# Mutating a minibinder against acyl carrier protein

The target is acyl carrier protein from Pseudomonadota: MTKQELFERIVAILHQHFEIDPARITPEASLRDDLDIDSIDAVDLIVQLKPLLGSSLQPDAFKSVRTVQDIVDATYGLARSAA

The starting binder is: PPNEPRPGETPEEFVERRRETVLRRIERAIIFVGLIEGLRREVEEMMEDGETSERDLQAAIELLAWPIEVGPNQLIELGREIISYLELAARVLQ

In silico complex, binder last:
């Protein structure tokens, strides 16, 4: 899975699960400030990545993420490490 | 800023927009509690299954621990948000 495909997957979660307008979801968008994703929303978002990551899902990898791109990068790194 | 009126927005429209934000945050908090229960049940099933690897069980336990760690402070902040909204509504809609 490429980073672009992963970005599109994360956009779908933000749109469909969190009801965020896709026009607001850019790589540079701040989760908290631009998208109103707080700490409990962030946990929910990362749990939605569980089908993709399985047992490779490590919460520590997501504790410093601020932007949509940060989530993409962290998820991509974890997915590569599992392979 | 979501806690300030927008240009052209009446006080009543502002209160309504703030209400929608608070209700959305409450709905997400309800989903969050359900998430914790789902993760807890998954750990319990893994412990009873006998076929689950220690690696998979440990990963599930770590994932469950995270919402328990972050949840209380964020829920306290939501309570403050609800109170702030009610105070605003009382001032605007009197």
């Amino acid at each position: 899975m490429t980073k672009q495909e992963l970005f599109e997957r994360i956009v779908a979660i933000l749109h469909q699960h969190f009801e965020i307008d896709p026009a607001r979801i850019t790589p540079e968008a701040s989760l908290r400030d631009d998208l109103d994703i707080d700490s409990i929303d962030a946990v929910d978002l990362i749990v939605q990545l569980k089908p993709l990551l399985g047992s490779s899902l490590q919460p520590d990898a997501f504790k410093s993420v601020r932007t949509v791109q940060d989530i993409v990068d962290a998820t991509y790194g974890l997915a590569r490490s599992a392979a | 800023p979501p806690n300030e009126p927008r240009p052209g927005e009446t006080p009543e429209e502002f209160v309504e927009r703030r209400r929608e934000t608070v209700l959305r945050r409450i709905e997400r908090a309800i989903i969050f509690v359900g998430l914790i229960e789902g993760l807890r049940r998954e750990v319990e099933e893994m412990m009873e299954d006998g076929e689950t690897s220690e690696r998979d069980l440990q990963a599930a336990i770590e994932l469950l621990a995270w919402p328990i760690e972050v949840g209380p402070n964020q829920l306290i902040e939501l309570g403050r948000e609800i109170i702030s909204y009610l105070e605003l509504a009382a001032r605007v809609l009197q």

All structures and binding effects described here are computed, not measured.

## Trial 1: L63F

Mutant L63F shows greatly diminished predicted binding relative to the starting design, our first running best. L63, in the binder's second helix, nestles against target V47, K50 and L57. With phenylalanine, the binder cannot be placed reliably, perhaps because the larger, rigid ring fits this patch poorly.

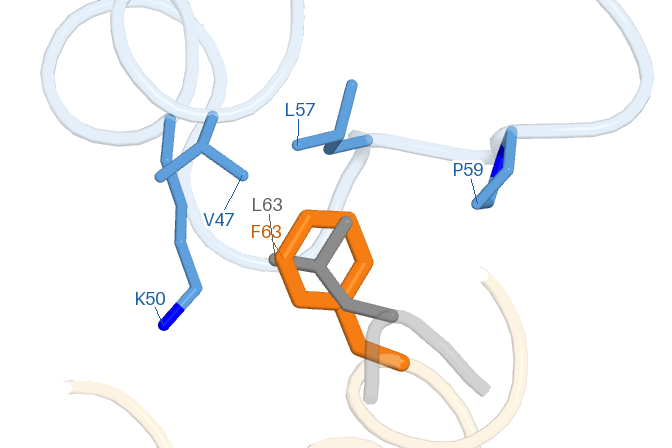
L63F, with the old side chain in gray, the new one in orange, and target V47, K50, L57 and P59 in blue. Here and below, any dashes link polar atoms that lie close in one sampled model; the text counts only contacts that most of the models share.

## Trial 2: R24E/E62D

With R24E/E62D, the binder is predicted to hold the target far more loosely. R24, in its first helix, forms a salt bridge with target D36, while second-helix E62 only grazes target P59. The variant has no dependable pose. Putting a negative charge opposite an aspartate is the likelier cause, though neither mutation is tested alone.

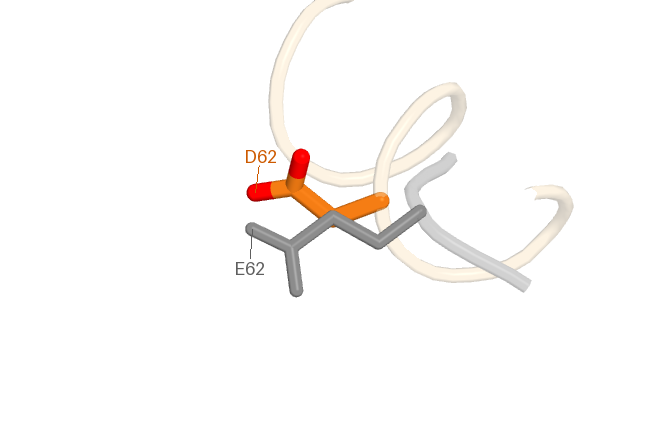
E62D, overlaid on the earlier design's pose, with no target residue near enough to draw.

## Trial 3: R25K/L75A

I'd call R25K/L75A a heavy loser for predicted binding. The binder's first-helix R25 pairs with target D36 while lying near the like-charged target R32; second-helix L75 makes no lasting contact. The variant's placement is uncertain. Lysine may fail to reproduce arginine's hydrogen bonding, or alanine may weaken the binder's own packing.

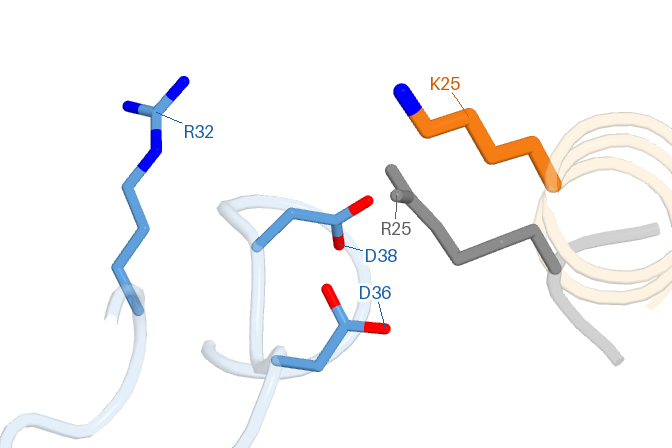
R25K beside target R32, D36 and D38.

## Trial 4: R24Q/E69A

The modelled grip of the R24Q/E69A variant loosens sharply. Binder R24 pairs with target D36, and E69, on the binder's second helix, with target K63. Neutral replacements cannot form these salt bridges, and no convincing pose emerges, suggesting that at least one pairing matters.

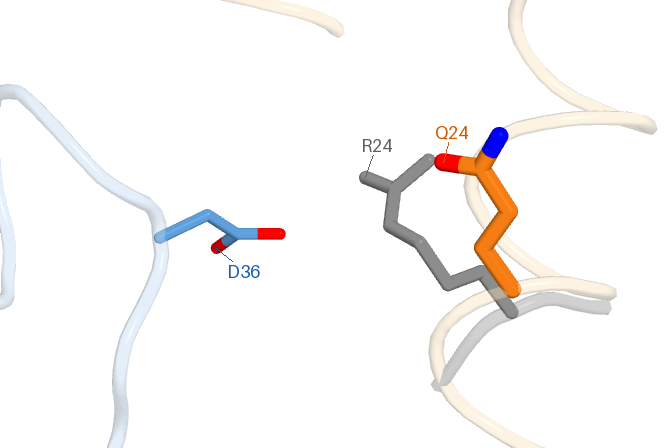
R24Q, overlaid on the earlier design's pose, beside target D36.

## Trial 5: R25V/F32W

Given R25V/F32W, the binder is expected to bind much worse. Valine cannot keep binder R25's bridge to target D36, and tryptophan may be too bulky where first-helix F32 meets target I40 and V43. Without a trustworthy pose, both explanations remain open.

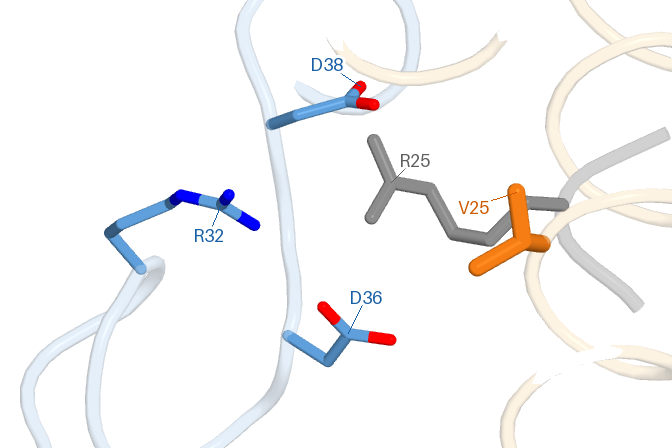
R25V, overlaid on the earlier design's pose, with target R32, D36 and D38.

## Trial 6: I31R/R55T

Carrying I31R/R55T, the modelled complex appears more stable than the running best, and replaces it. Binder I31, in the first helix, only brushes target D44. Arginine reaches target H17, resting against it and hydrogen bonding to its side chain and backbone, although binder E27 now lies near the like-charged target E19. On the binder's second helix, R55T gives up a faint touch on target S55 and S56. The new hydrogen bonds may help, but either mutation could be responsible.

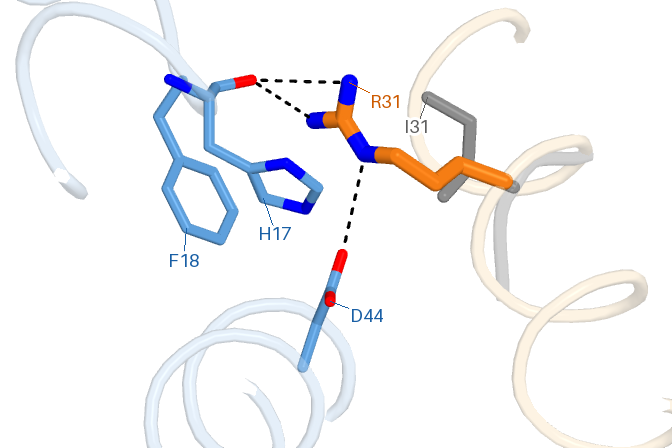
I31R with target H17, F18 and D44.

## Trial 7: R31D/D56N

Mutant R31D/D56N has severely diminished predicted binding. Binder R31 engages target H17, and second-helix D56 hydrogen bonds to target S55; the variant finds no clear placement. Aspartate at 31 is much shorter and may be repelled by target D44, though D56N could also contribute.

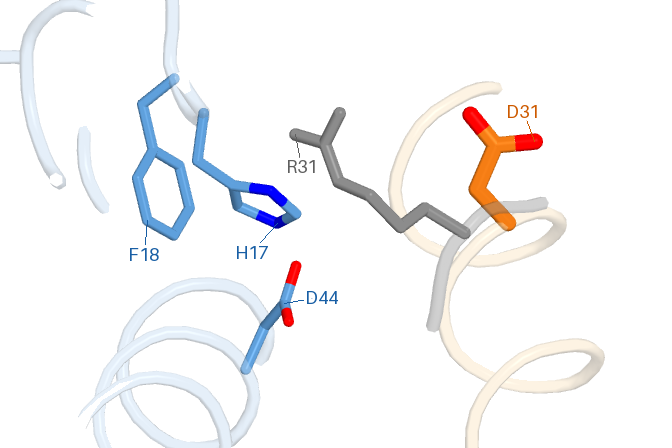
R31D with target H17, F18 and D44.

## Trial 8: Q74R

With Q74R, the binder is predicted to bind more tightly, and this becomes the running best. Second-helix Q74 hydrogen bonds to target D38 and lies against target D38 and I40. Arginine keeps that packing and forms a salt bridge with the aspartate, plausibly because its long, charged side chain suits this acidic loop. Meanwhile, binder V70 settles against target S39 and I40, and binder R25 loses a bridge to target D38.

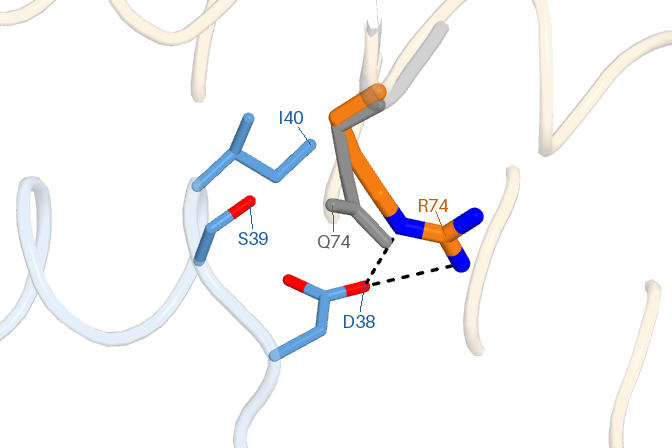
Q74R with target D38, S39 and I40.

## Trial 9: R28E/A29S

I'd call R28E/A29S a major loss for computed binding. The binder's first-helix R28 hydrogen bonds to the backbone of target F18 and D36 and pairs with target D41, whereas its neighbor A29 merely skims target I40. No reliable pose remains. Glutamate cannot donate those hydrogen bonds and probably repels the surrounding acids, making it the stronger suspect.

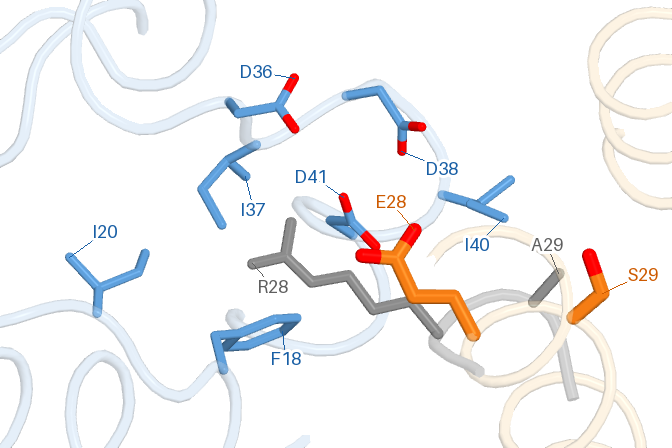
R28E/A29S, overlaid on the earlier design's pose, with target residues including F18, D36, I40 and D41.

## Trial 10: R25Y/L63E

The predicted grip of the R25Y/L63E variant loosens drastically. Tyrosine removes the charge that pairs binder position 25 with target D36. Glutamate brings a charge to where binder L63 meets target V47, K50 and L57, and burying it there is probably costly. The pose is too uncertain to show either effect.

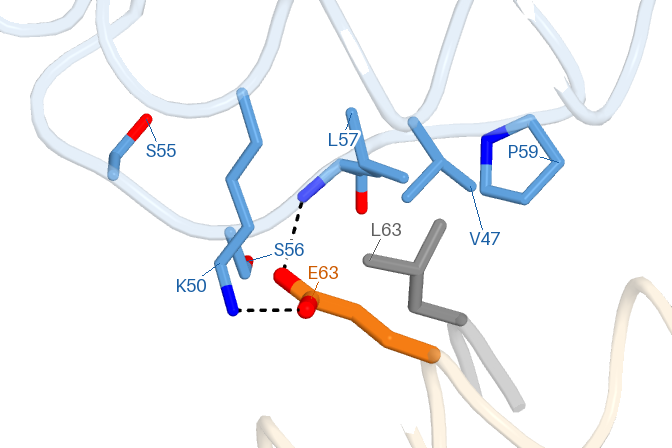
L63E with target V47, K50, S55, S56, L57 and P59.

## Trial 11: E42D/R74K

Given E42D/R74K, the binder is expected to bind far worse. Shortening first-helix E42 breaks its salt bridge with target K50. Lysine at 74 still touches target I40, but loses target D38 and sits near the positive target R32. Binder V70 leaves target I40 and V43, while binder L39 gains target V47. Both mutations preserve charge, so reach and geometry seem to matter too.

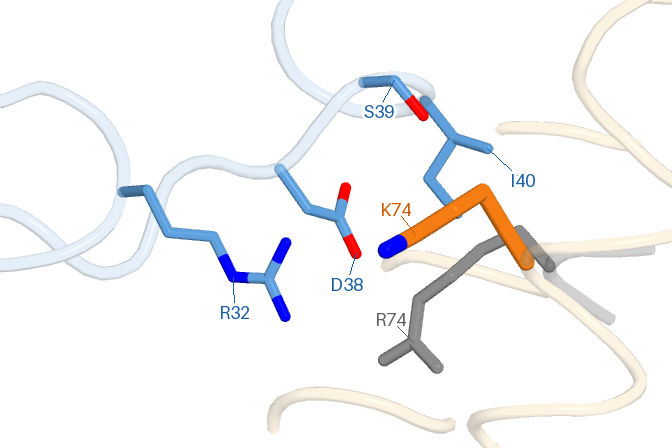
R74K with target R32, D38, S39 and I40.

## Trial 12: E20R/R74Y

Carrying E20R/R74Y, the computed complex appears less stable than the running best. First-helix position 20 has no steady contact either way. Tyrosine at 74 still lies against target D38 and I40, but trades the salt bridge for a hydrogen bond, a plausible cost. Binder R28 also shifts from target F18 into a bridge with target D36, binder V70 loses target I40, and binder L39 gains target V47.

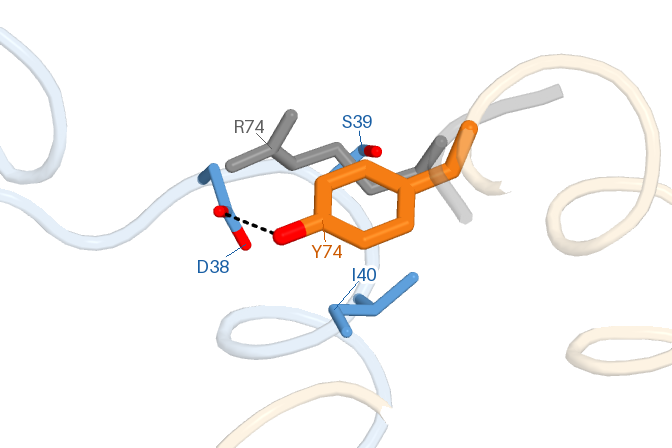
R74Y with target D38, S39 and I40.

## Trial 13: A59S/W66F

Mutant A59S/W66F shows diminished predicted binding. On the binder's second helix, A59 rests against target S55, and serine instead hydrogen bonds to that residue's backbone. Binder W66 spans target V43, I46, P59 and K63; the smaller phenylalanine misses I46. That lost hydrophobic coverage may outweigh both the hydrogen bond and a new contact between binder L39 and target V47.

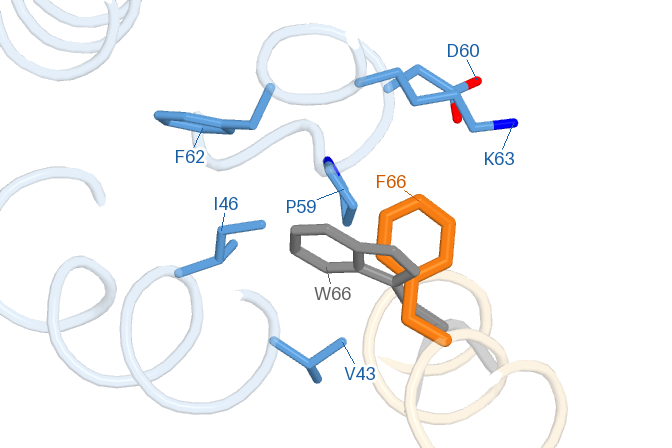
W66F with target V43, I46, P59, D60, F62 and K63.

## Trial 14: A29L/R74S

With A29L/R74S, the binder is predicted to bind more loosely. Leucine turns binder position 29's glancing touch on target I40 into proper packing. Serine at 74 also touches target I40 but no longer engages target D38. The added packing apparently does not repay the lost salt bridge.

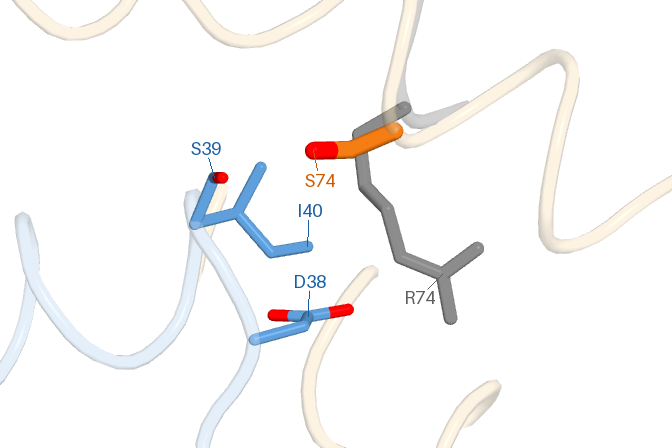
R74S with target D38, S39 and I40.

## Trial 15: R28V/G71Q

I'd call R28V/G71Q a loser by a wide margin in predicted binding. Valine can neither pair with target D41 nor hydrogen bond to the target backbone as binder R28 does. Second-helix G71 hardly meets target I40, and glutamine might crowd it. The variant has no well-defined pose to help separate these effects.

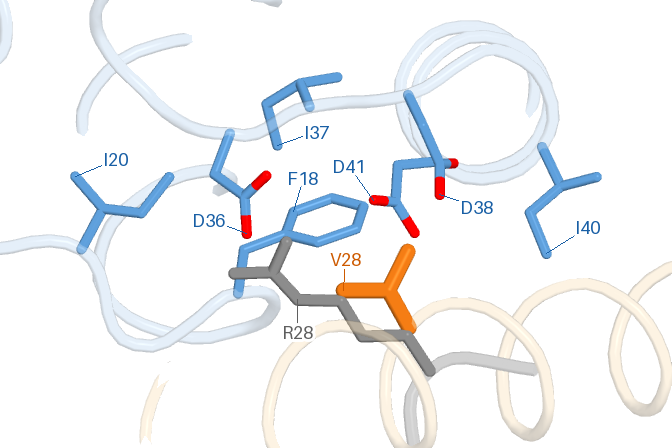
R28V, overlaid on the earlier design's pose, with target residues including F18, D36 and D41.

## Trial 16: R41A/P67A

The modelled grip of the R41A/P67A variant tightens, making it the running best. First-helix position 41 has no steady target contact before or after. Second-helix P67 sits against target V43, which alanine scarcely reaches. Binder L63 gains target P59, while binder R28 and V70 lose packing against target D41 and V43, respectively. These contacts do not explain the gain; replacing proline with helix-friendly alanine may steady the binder.

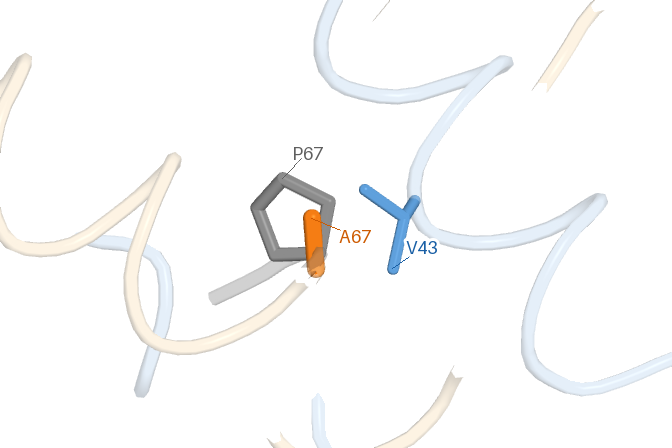
P67A beside target V43.

## Trial 17: L63F

Given L63F on this newer background, the binder is expected to bind worse. Leucine contacts target V47, K50, L57 and P59; phenylalanine gains target I46 but loses P59. The penalty is milder than in trial 1, yet both results suggest that leucine's shape suits this patch better than a flat ring.

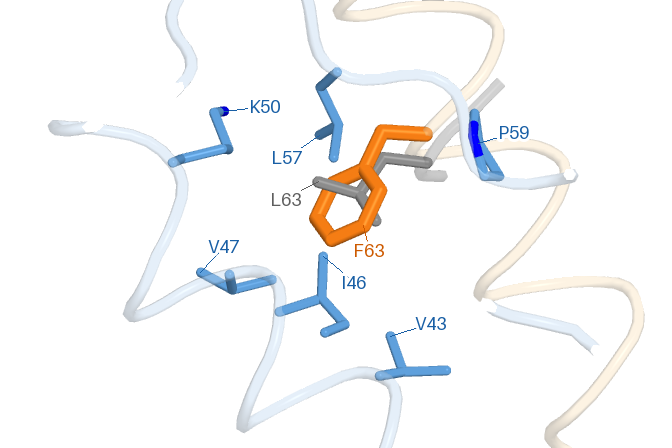
L63F with target V43, I46, V47, K50, L57 and P59.

## Trial 18: R31N/D56L

Carrying R31N/D56L, the modelled complex appears about as stable as the running best, which stays unchanged. Asparagine loses binder R31's contacts with target H17 and the salt bridge it now makes with target D44. Leucine at binder position 56 extends the packing on target S55 to G54. Either that compensates, or R31 matters less than its contacts suggest.

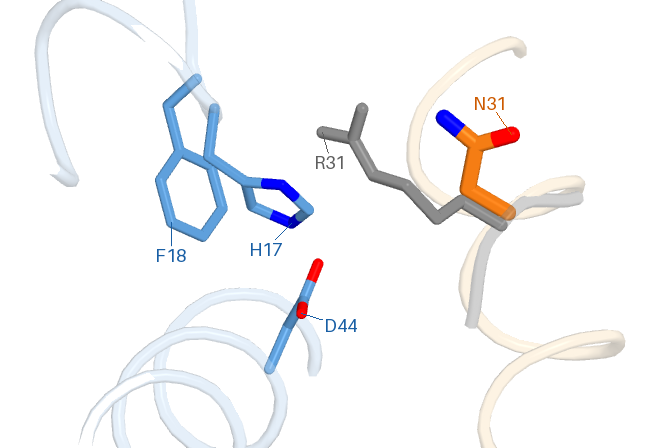
R31N with target H17, F18 and D44.

## The final design and what the target wants

The overall best carries I31R/R41A/R55T/P67A/Q74R and is predicted to bind far better than the start: PPNEPRPGETPEEFVERRRETVLRRIERAIRFVGLIEGLRAEVEEMMEDGETSETDLQAAIELLAWAIEVGPNRLIELGREIISYLELAARVLQ

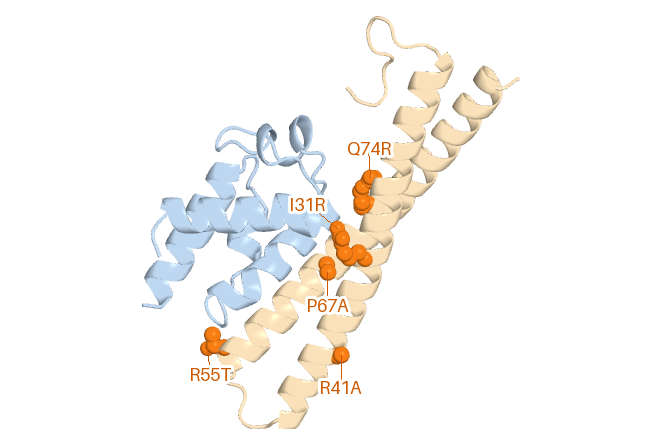
The final complex, with the target in pale blue, the binder in pale orange and the mutated side chains as orange spheres.

The predictions favor binder arginines facing the target's acidic stretch: R24 and R25 at target D36, R28 at target D41 and the nearby backbone, and R74 at target D38. Only R74's benefit is isolated by a single mutation. Binder R31 engages target H17 and D44, but appears replaceable when D56L accompanies the change.

They also favor a closely fitted hydrophobic center: binder F32 on target I40 and V43, binder L35 (never varied) and L63 around target V47, and the large binder W66 reaching target I46. At the edges, binder glutamates 42 and 69 pair with target K50 and K63. Alanines at binder positions 41 and 67 are favored together.

Predicted binding suffers with phenylalanine at binder position 63, and in variants that reverse or remove interface charges, put charge into the hydrophobic patch, or shorten salt-bridging side chains, even when their charge is kept.